# Side-chain replacements in a minibinder for a DUF3895 protein

The target is a DUF3895 domain-containing protein from Bacillaceae: MGQISFEDLFAEQAKEKRESTPTPLYKEILALIESEISSALEICECLIESGQVSNERYSSNKPKAYPKICSLLDEMVQQGNVIFIADKNKKDRIYRLNKK

The starting design is an 81-residue minibinder: MRIRARARRFFINLYRVRLTVRGRQFTFYYNFKSRKLAALGMLGYPESAREFLKDIARRVIREFLARGDQDEMEMELEVDQ

A model of the two together, with the target as the first chain:
Amino acid sequence: MGQISFEDLFAEQAKEKRESTPTPLYKEILALIESEISSALEICECLIESGQVSNERYSSNKPKAYPKICSLLDEMVQQGNVIFIADKNKKDRIYRLNKK
Amino acid sequence: MRIRARARRFFINLYRVRLTVRGRQFTFYYNFKSRKLAALGMLGYPESAREFLKDIARRVIREFLARGDQDEMEMELEVDQ
């Protein structure tokens, strides 16, 4: 290895990240869609597990963040980045990357 | 550098890998069907740092799948800088 060490880059980035705003949630969602995670519920659970959205839930155990995640996905559909496939059993909206 | 790794199945086709590096935790989701890996919470880091940790996460997933006998795996890796 002849480059700057990973630890040096990591330390510098952590400092700068503290001073800047967090990465927009839609970019995190897009990364999951790019990996072909197509279920809005699964996307929501991934974001909850990683600490990106609240773990608050309705009494049905459905994440309270689910409508927000679907709203962001629908915006991506409007922008042409994502395709809406179906609302599986009217309980889980399915999307995929719009590959062109 | 020492990296602590934990892996488990998160959904039927999704595996979660968490890497701890100097007290900082990074989360990855591996889609077994597409064979693609998503890195979360790293968009503010240089691409080289993200790709390096993704390579480590792929190694952890390969080991986890090869063992095939655990619900969750924990291991430590010593890697070059």

The site is largely helical. The binder's strands cross target Leu32, Ile37 and Cys46, a nonpolar patch bordered by the acidic Glu28, Glu36, Glu42, Glu45 and Glu49. Other binder residues meet target Thr23 and Lys27, and the aromatic pair Phe6 and Phe10 near the target's amino terminus.

All structures and effects on binding described here are computed predictions, not measurements. Each candidate is made from the best design so far, called the working design, and compared with it.

## 1. Binder position 43

Applied to the starting design, tyrosine in place of Leu43 is predicted to favor binding. The leucine, in a loop, rests against target Thr23 and Lys27; tyrosine keeps both and also reaches Thr21 and Pro24. Its broader ring may help in this setting, although contacts change elsewhere too, including a new salt bridge from binder Arg8 to target Glu49. This candidate becomes the working design.

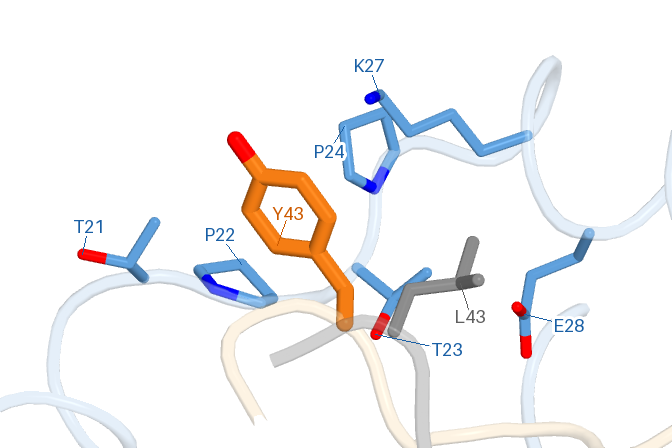
Tyrosine (orange) in place of Leu43 (gray), with target residues including Thr21, Thr23, Pro24 and Lys27 in blue. The close-ups each come from a single predicted structure, whose polar contacts are dashed; the text counts only contacts that most of the models share.

## 2. Binder position 31

The main point about histidine in place of Asn31 is that it weakens the predicted interaction. From strand 3, asparagine hydrogen-bonds to the backbone of target Ser35 and Glu36. Histidine instead touches target Ile37 and bonds to Glu42, and the binder shifts on the target. The small amide probably sets an alignment that the ring cannot reproduce, and Asn31 stays.

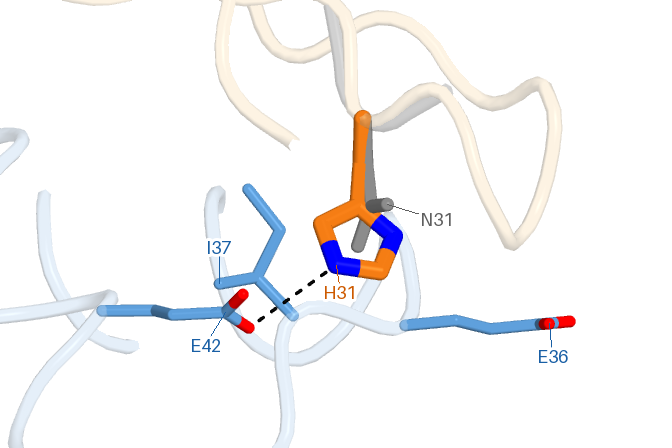
Histidine in place of Asn31 near target Glu36, Ile37 and Glu42, with the old binder laid onto the new pose.

## 3. Binder position 34

Asparagine in place of Ser34 greatly hurts predicted binding. This loop serine lies against target Glu36 and hydrogen-bonds to the backbone of Ser35. Asparagine preserves both contacts and adds a bond to Glu36, while further hydrogen bonds appear elsewhere. The contacts do not explain the loss, and the replacement is dropped.

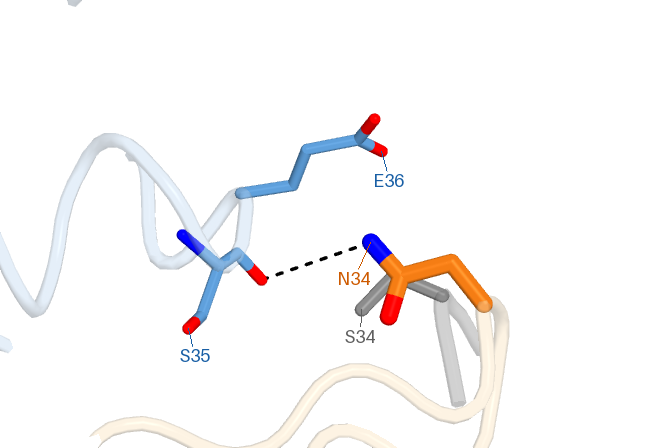
Asparagine in place of Ser34, beside target Ser35 and Glu36.

## 4. Binder positions 24, 31 and 34

This candidate has glutamine in place of Arg24, lysine in place of Asn31 and histidine in place of Ser34. The computed verdict is a large loss. Binder Lys31 forms a salt bridge with target Glu42 but gives up the backbone bonds to Ser35 and Glu36. Binder His34 also loses its bond to target Ser35, and Gln24 only grazes target Ala14. The lost backbone bonds may outweigh the new charge pair, but the three effects are not separated here.

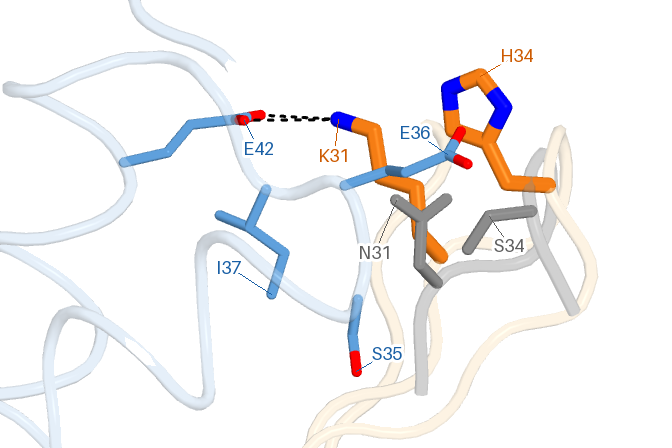
Lysine in place of Asn31 and histidine in place of Ser34, with target Ser35, Glu36, Ile37 and Glu42.

## 5. Binder position 10

With leucine in place of Phe10, the hold on the target is expected to weaken sharply. The binder's ring, on strand 1, spans target Glu45, Cys46 and Glu49, whereas leucine reaches only Glu49. Binder Arg8 also loses its salt bridge. Hydrophobicity alone seems insufficient where a broad, flat side chain can cover more of the helix, and the phenylalanine stays.

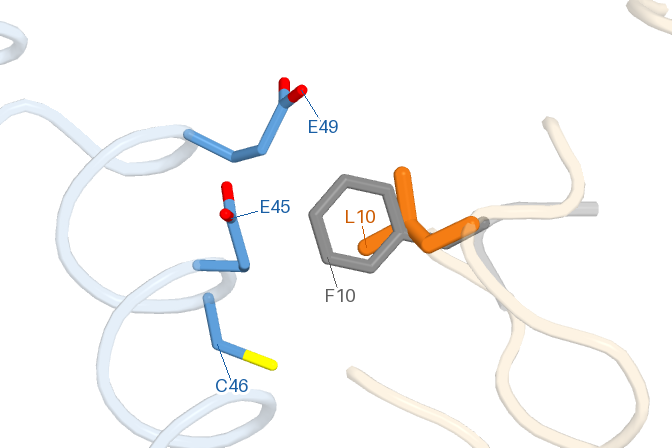
Leucine in place of binder Phe10, with target Glu45, Cys46 and Glu49.

## 6. Binder position 24

Applied to the working design, methionine in place of Arg24 is neutral for predicted binding. The arginine, on strand 3, lies against target Arg18, bringing two positive charges together. Methionine removes that pairing and settles on target Phe10 and Ala14. The chemistry looks more comfortable, yet it brings no clear advantage and is not adopted.

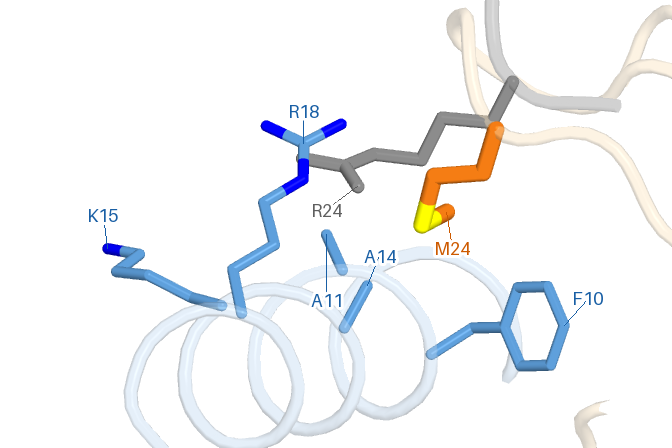
Methionine in place of Arg24, near target Phe10, Ala14 and Arg18.

## 7. Binder positions 11 and 22

Tyrosine in place of Phe11, together with phenylalanine in place of Arg22, weakens the modelled interaction. Binder Tyr11 still meets target Glu42 and Glu45. In its loop, binder Phe22 gains target Phe6 and Phe10 but forfeits the salt bridge to Glu7. Meanwhile binder Phe26, Tyr45 and Leu53 lose contacts with that aromatic pair, so the new ring may merely displace existing packing. Neither replacement is kept.

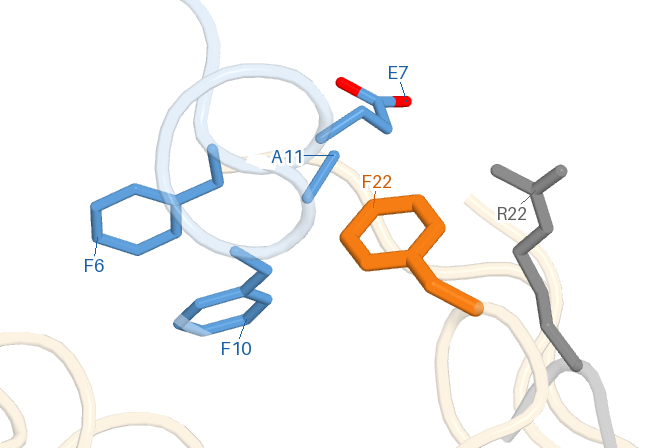
Phenylalanine in place of Arg22, with target Phe6, Glu7 and Phe10.

## 8. Binder positions 8 and 16

The combination of glutamate in place of Arg8 and phenylalanine in place of Arg16 is neutral for predicted binding. Both arginines, on strands 1 and 2, form salt bridges with target Glu49. The glutamate puts a like charge nearby, while the phenylalanine retains only the packing. These bridges apparently contribute little, perhaps because water competes for exposed charges. The working design stands.

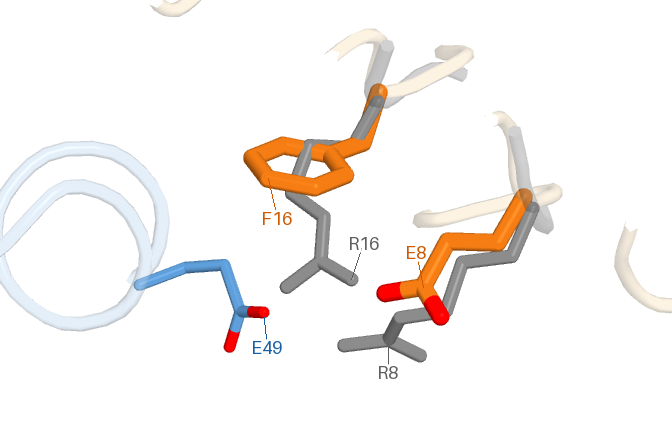
Glutamate in place of Arg8 and phenylalanine in place of Arg16, around target Glu49.

## 9. Binder positions 31, 40 and 52

Here the binder carries glutamine in place of Asn31, asparagine in place of Leu40 and tyrosine in place of Phe52. The predicted result is a large loss. The binder cannot be placed reliably, so its new contacts are unknown. The replacements lengthen the amide that bonds to the target backbone, make the partner of target Leu32 polar, and add a hydroxyl to the ring on target Phe6. None can be blamed alone.

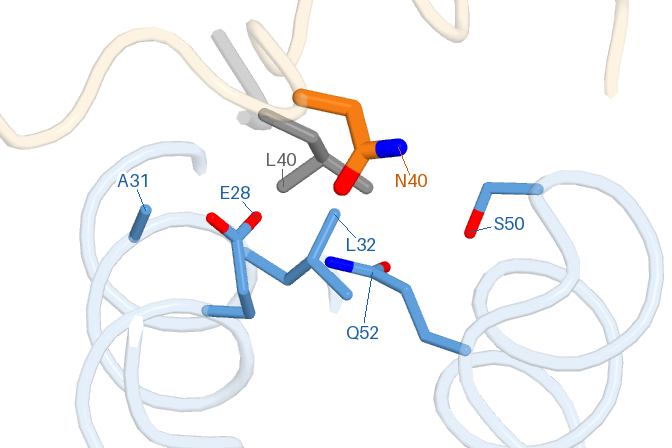
Asparagine in place of Leu40, with target Glu28, Ala31 and Leu32.

## 10. Binder positions 31, 37 and 52

With aspartate in place of Asn31 and tyrosine in place of both Leu37 and Phe52, binding is expected to weaken greatly. Aspartate lacks the amide's hydrogen-bond donor, loses the backbone bonds and brings negative charge near target Glu42. Binder Tyr37 bonds through its backbone to target Ser35, and Tyr52 remains on target Phe6. The aspartate is a plausible cause, though not an isolated one, and all three are discarded.

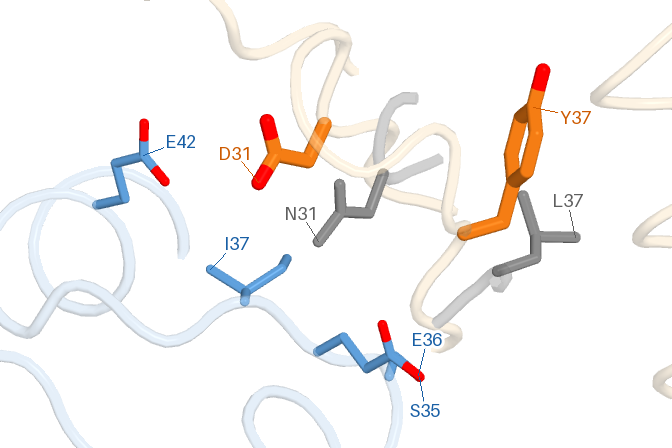
Aspartate in place of Asn31 and tyrosine in place of Leu37, with target Ser35, Glu36, Ile37 and Glu42.

## 11. Binder positions 29 and 81

Applied together, arginine in place of Tyr29 and histidine in place of Gln81 strongly disfavor predicted binding. In the working design, Tyr29 on strand 3 covers target Cys46 and bonds to its backbone, while the terminal Gln81 touches target Ser5. The candidate yields no trustworthy arrangement of the complex. A charge may be poorly tolerated on the nonpolar patch, but the histidine could also contribute.

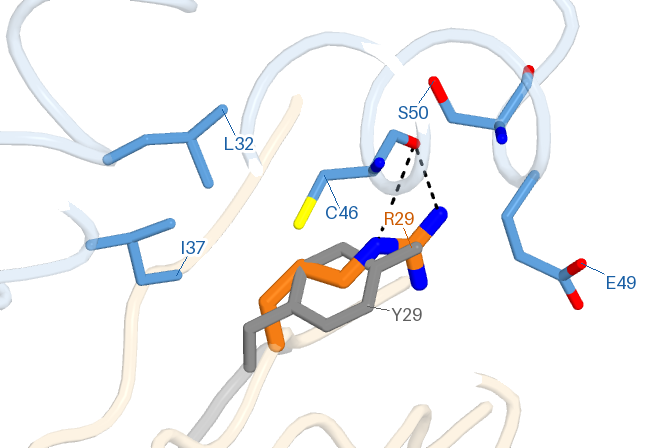
Arginine in place of Tyr29, with target Leu32, Ile37 and Cys46.

## 12. Binder position 24

Taken alone, glutamine in place of Arg24 leaves the predicted interaction much as it was. It removes the like charge beside target Arg18 but only brushes that residue and Phe10, and it is not adopted. This suggests that the loss in candidate 4 arises mainly from binder position 31, position 34 or both.

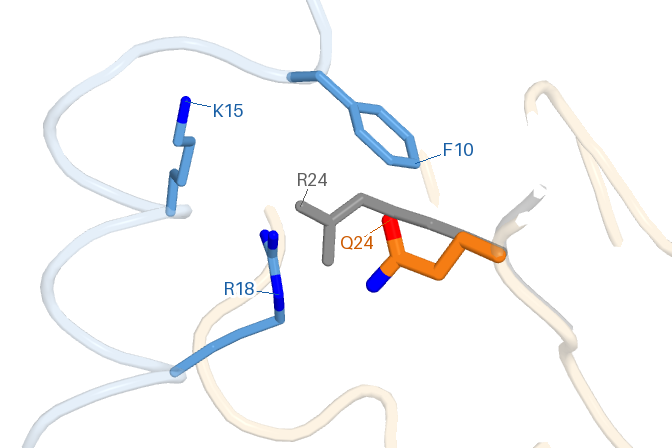
Glutamine in place of Arg24, near target Phe10, Lys15 and Arg18.

## 13. Binder positions 29 and 45

Pairing phenylalanine in place of Tyr29 with tryptophan in place of Tyr45 helps predicted binding. Without its hydroxyl, binder residue 29 loses the bond to the backbone of target Cys46, but now lies against Leu32 and Glu49 as well as Cys46. The loop tryptophan keeps target Phe10 and Gln13 and leaves Arg18. Less polar rings may suit these surfaces, although their separate contributions are unknown. Both enter the working design.

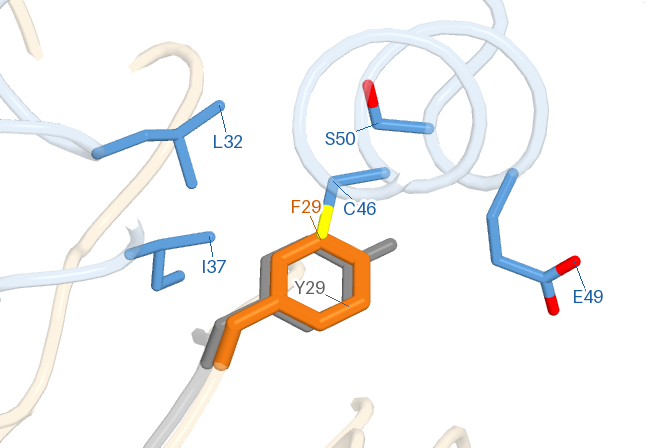
Phenylalanine in place of Tyr29, with target Leu32, Cys46 and Glu49.

## 14. Binder positions 43 and 52

This candidate has tryptophan in place of Tyr43 and tyrosine in place of Phe52. The computed verdict is neutral. The larger loop ring meets the same target residues, Thr23, Pro24 and Lys27, and binder residue 52, in helix 1, stays on target Phe6. Neither is kept, but Tyr52 now seems an unlikely main cause of the losses in candidates 9 and 10.

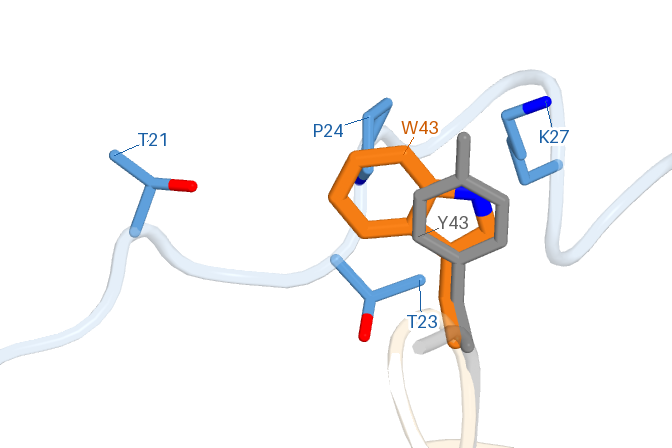
Tryptophan in place of Tyr43, with target Thr23, Pro24 and Lys27.

## 15. Binder positions 40, 49 and 77

With methionine in place of Leu40, isoleucine in place of Ala49 and alanine in place of Leu77, binding is expected to strengthen. The flexible methionine on strand 4 retains target Glu28 and Leu32 and extends to Ser50. In helix 1, alanine touches only target Phe6, whereas isoleucine adds Leu9, Phe10 and Gln13. Binder residue 77 makes no lasting target contact in either form. Fuller nonpolar packing is a reasonable explanation, but the gain belongs to the group, and all three are carried forward.

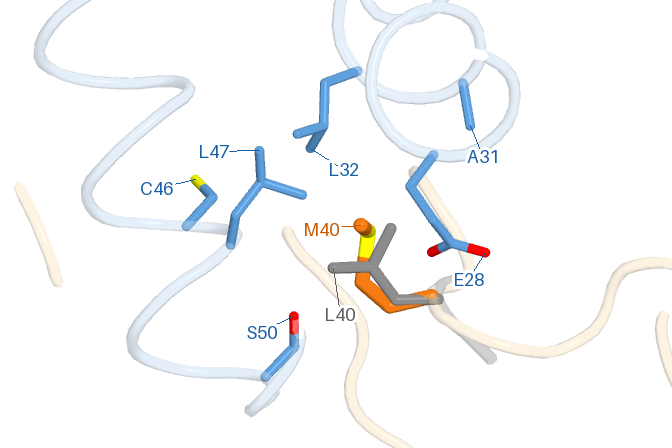
Methionine in place of Leu40, with target Glu28, Leu32 and Ser50.

## 16. Binder positions 43, 46 and 79

Applied to the working design, leucine in place of Tyr43, alanine in place of Pro46 and proline in place of Val79 are predicted to be neutral. Leucine keeps target Thr23 and Lys27. Alanine, which has the backbone NH that proline lacks, trades packing on target Gln13 for a hydrogen bond. Binder residue 79, on strand 5, has no consistent target partner. None is adopted.

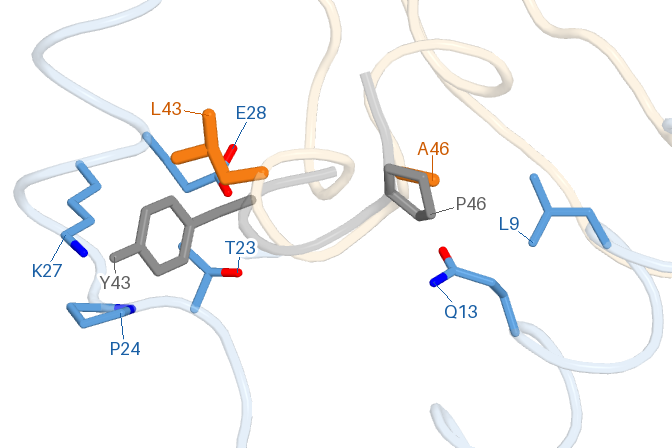
Leucine in place of Tyr43 and alanine in place of Pro46, with target Gln13, Thr23 and Lys27.

## 17. Binder position 46

By itself, alanine in place of Pro46 leaves the modelled interaction essentially unchanged. This loop residue still touches target Gln13 and now bonds to it through the binder backbone. The bond may be offset by the loss of proline's rigidity, and Pro46 stays.

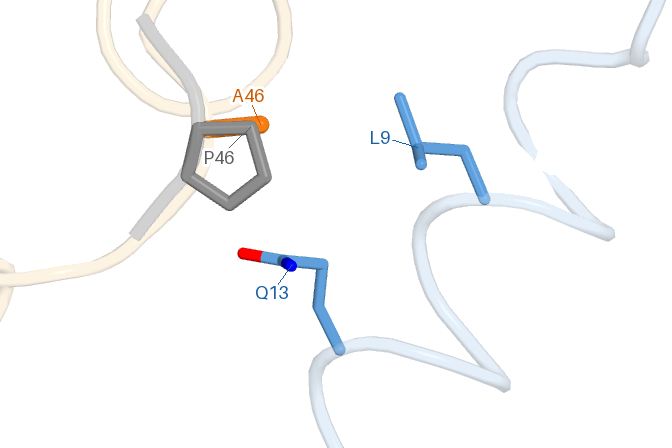
Alanine in place of Pro46, beside target Leu9 and Gln13.

## 18. Binder position 43

Restoring leucine in place of Tyr43 is neutral for predicted binding. Both side chains meet target Thr23 and Lys27. The tyrosine no longer reaches target Thr21 and Pro24 as it does in candidate 1, which may explain why its advantage has faded. Tyr43 remains, but its value appears to depend on the surrounding design.

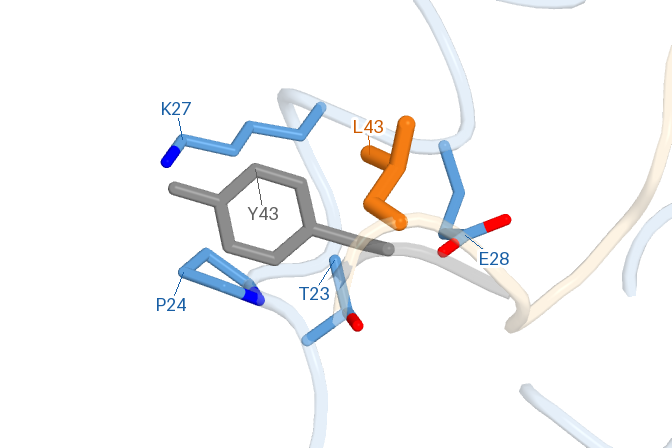
Leucine in place of Tyr43, with target Thr23, Pro24 and Lys27.

## 19. Binder positions 27 and 71

Here the binder carries asparagine in place of Thr27 and isoleucine in place of Asp71. The predicted result is no clear change. Either small polar residue on strand 3 rests against target Ser50, and loop position 71 has no persistent target contact. Binder Phe29 regains target Leu32 without evident benefit, and the working design stands.

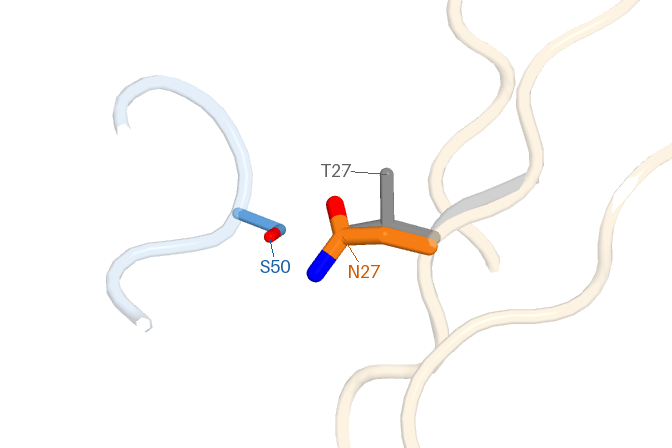
Asparagine in place of Thr27, beside target Ser50.

## The resulting design and what the target favors

The best design is candidate 15: MRIRARARRFFINLYRVRLTVRGRQFTFFYNFKSRKLAAMGMYGWPESIREFLKDIARRVIREFLARGDQDEMEMEAEVDQ

It differs from the start by Phe29, Met40, Tyr43, Trp45, Ile49 and Ala77. Its interface is modelled with confidence, and its predicted binding is far better than that of the starting design.

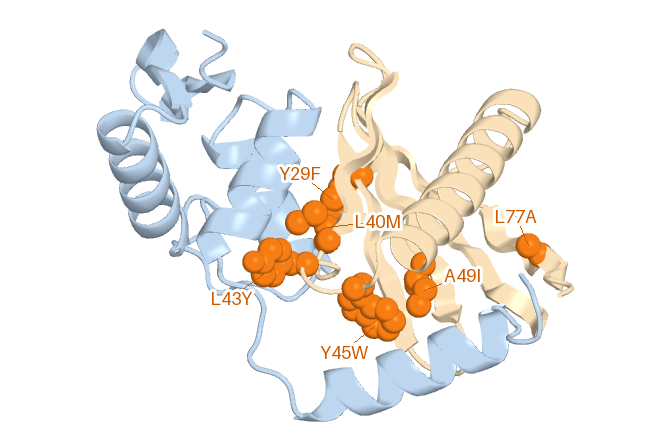
The final complex, with the target pale blue, the binder pale orange and side chains that differ from the start as orange spheres.

The predictions favor nonpolar coverage of two target regions. Around target Leu32 and Cys46, they favor phenylalanine at binder positions 10 and 29 and methionine at 40. Along the target helix bearing Phe6, Leu9 and Phe10, they favor a large aromatic at binder position 45 and a branched aliphatic at 49. Of these, only position 10 is tested alone. Binder position 43 accepts either leucine or an aromatic ring in the later designs.

At target Ser35 and Glu36, the predictions favor short polar side chains that bond to the backbone, namely binder Asn31 and Ser34. Every candidate that alters either fares worse. Charge pairing appears less decisive at binder positions 8, 16 and 24.

The changes to avoid, on these predictions, are a larger or charged residue at binder position 31, a larger one at 34 and loss of the ring at 10. Less certainly, since the evidence comes from combined replacements, the same holds for a charge at 29, a polar residue at 40 and an aromatic ring in place of Arg22.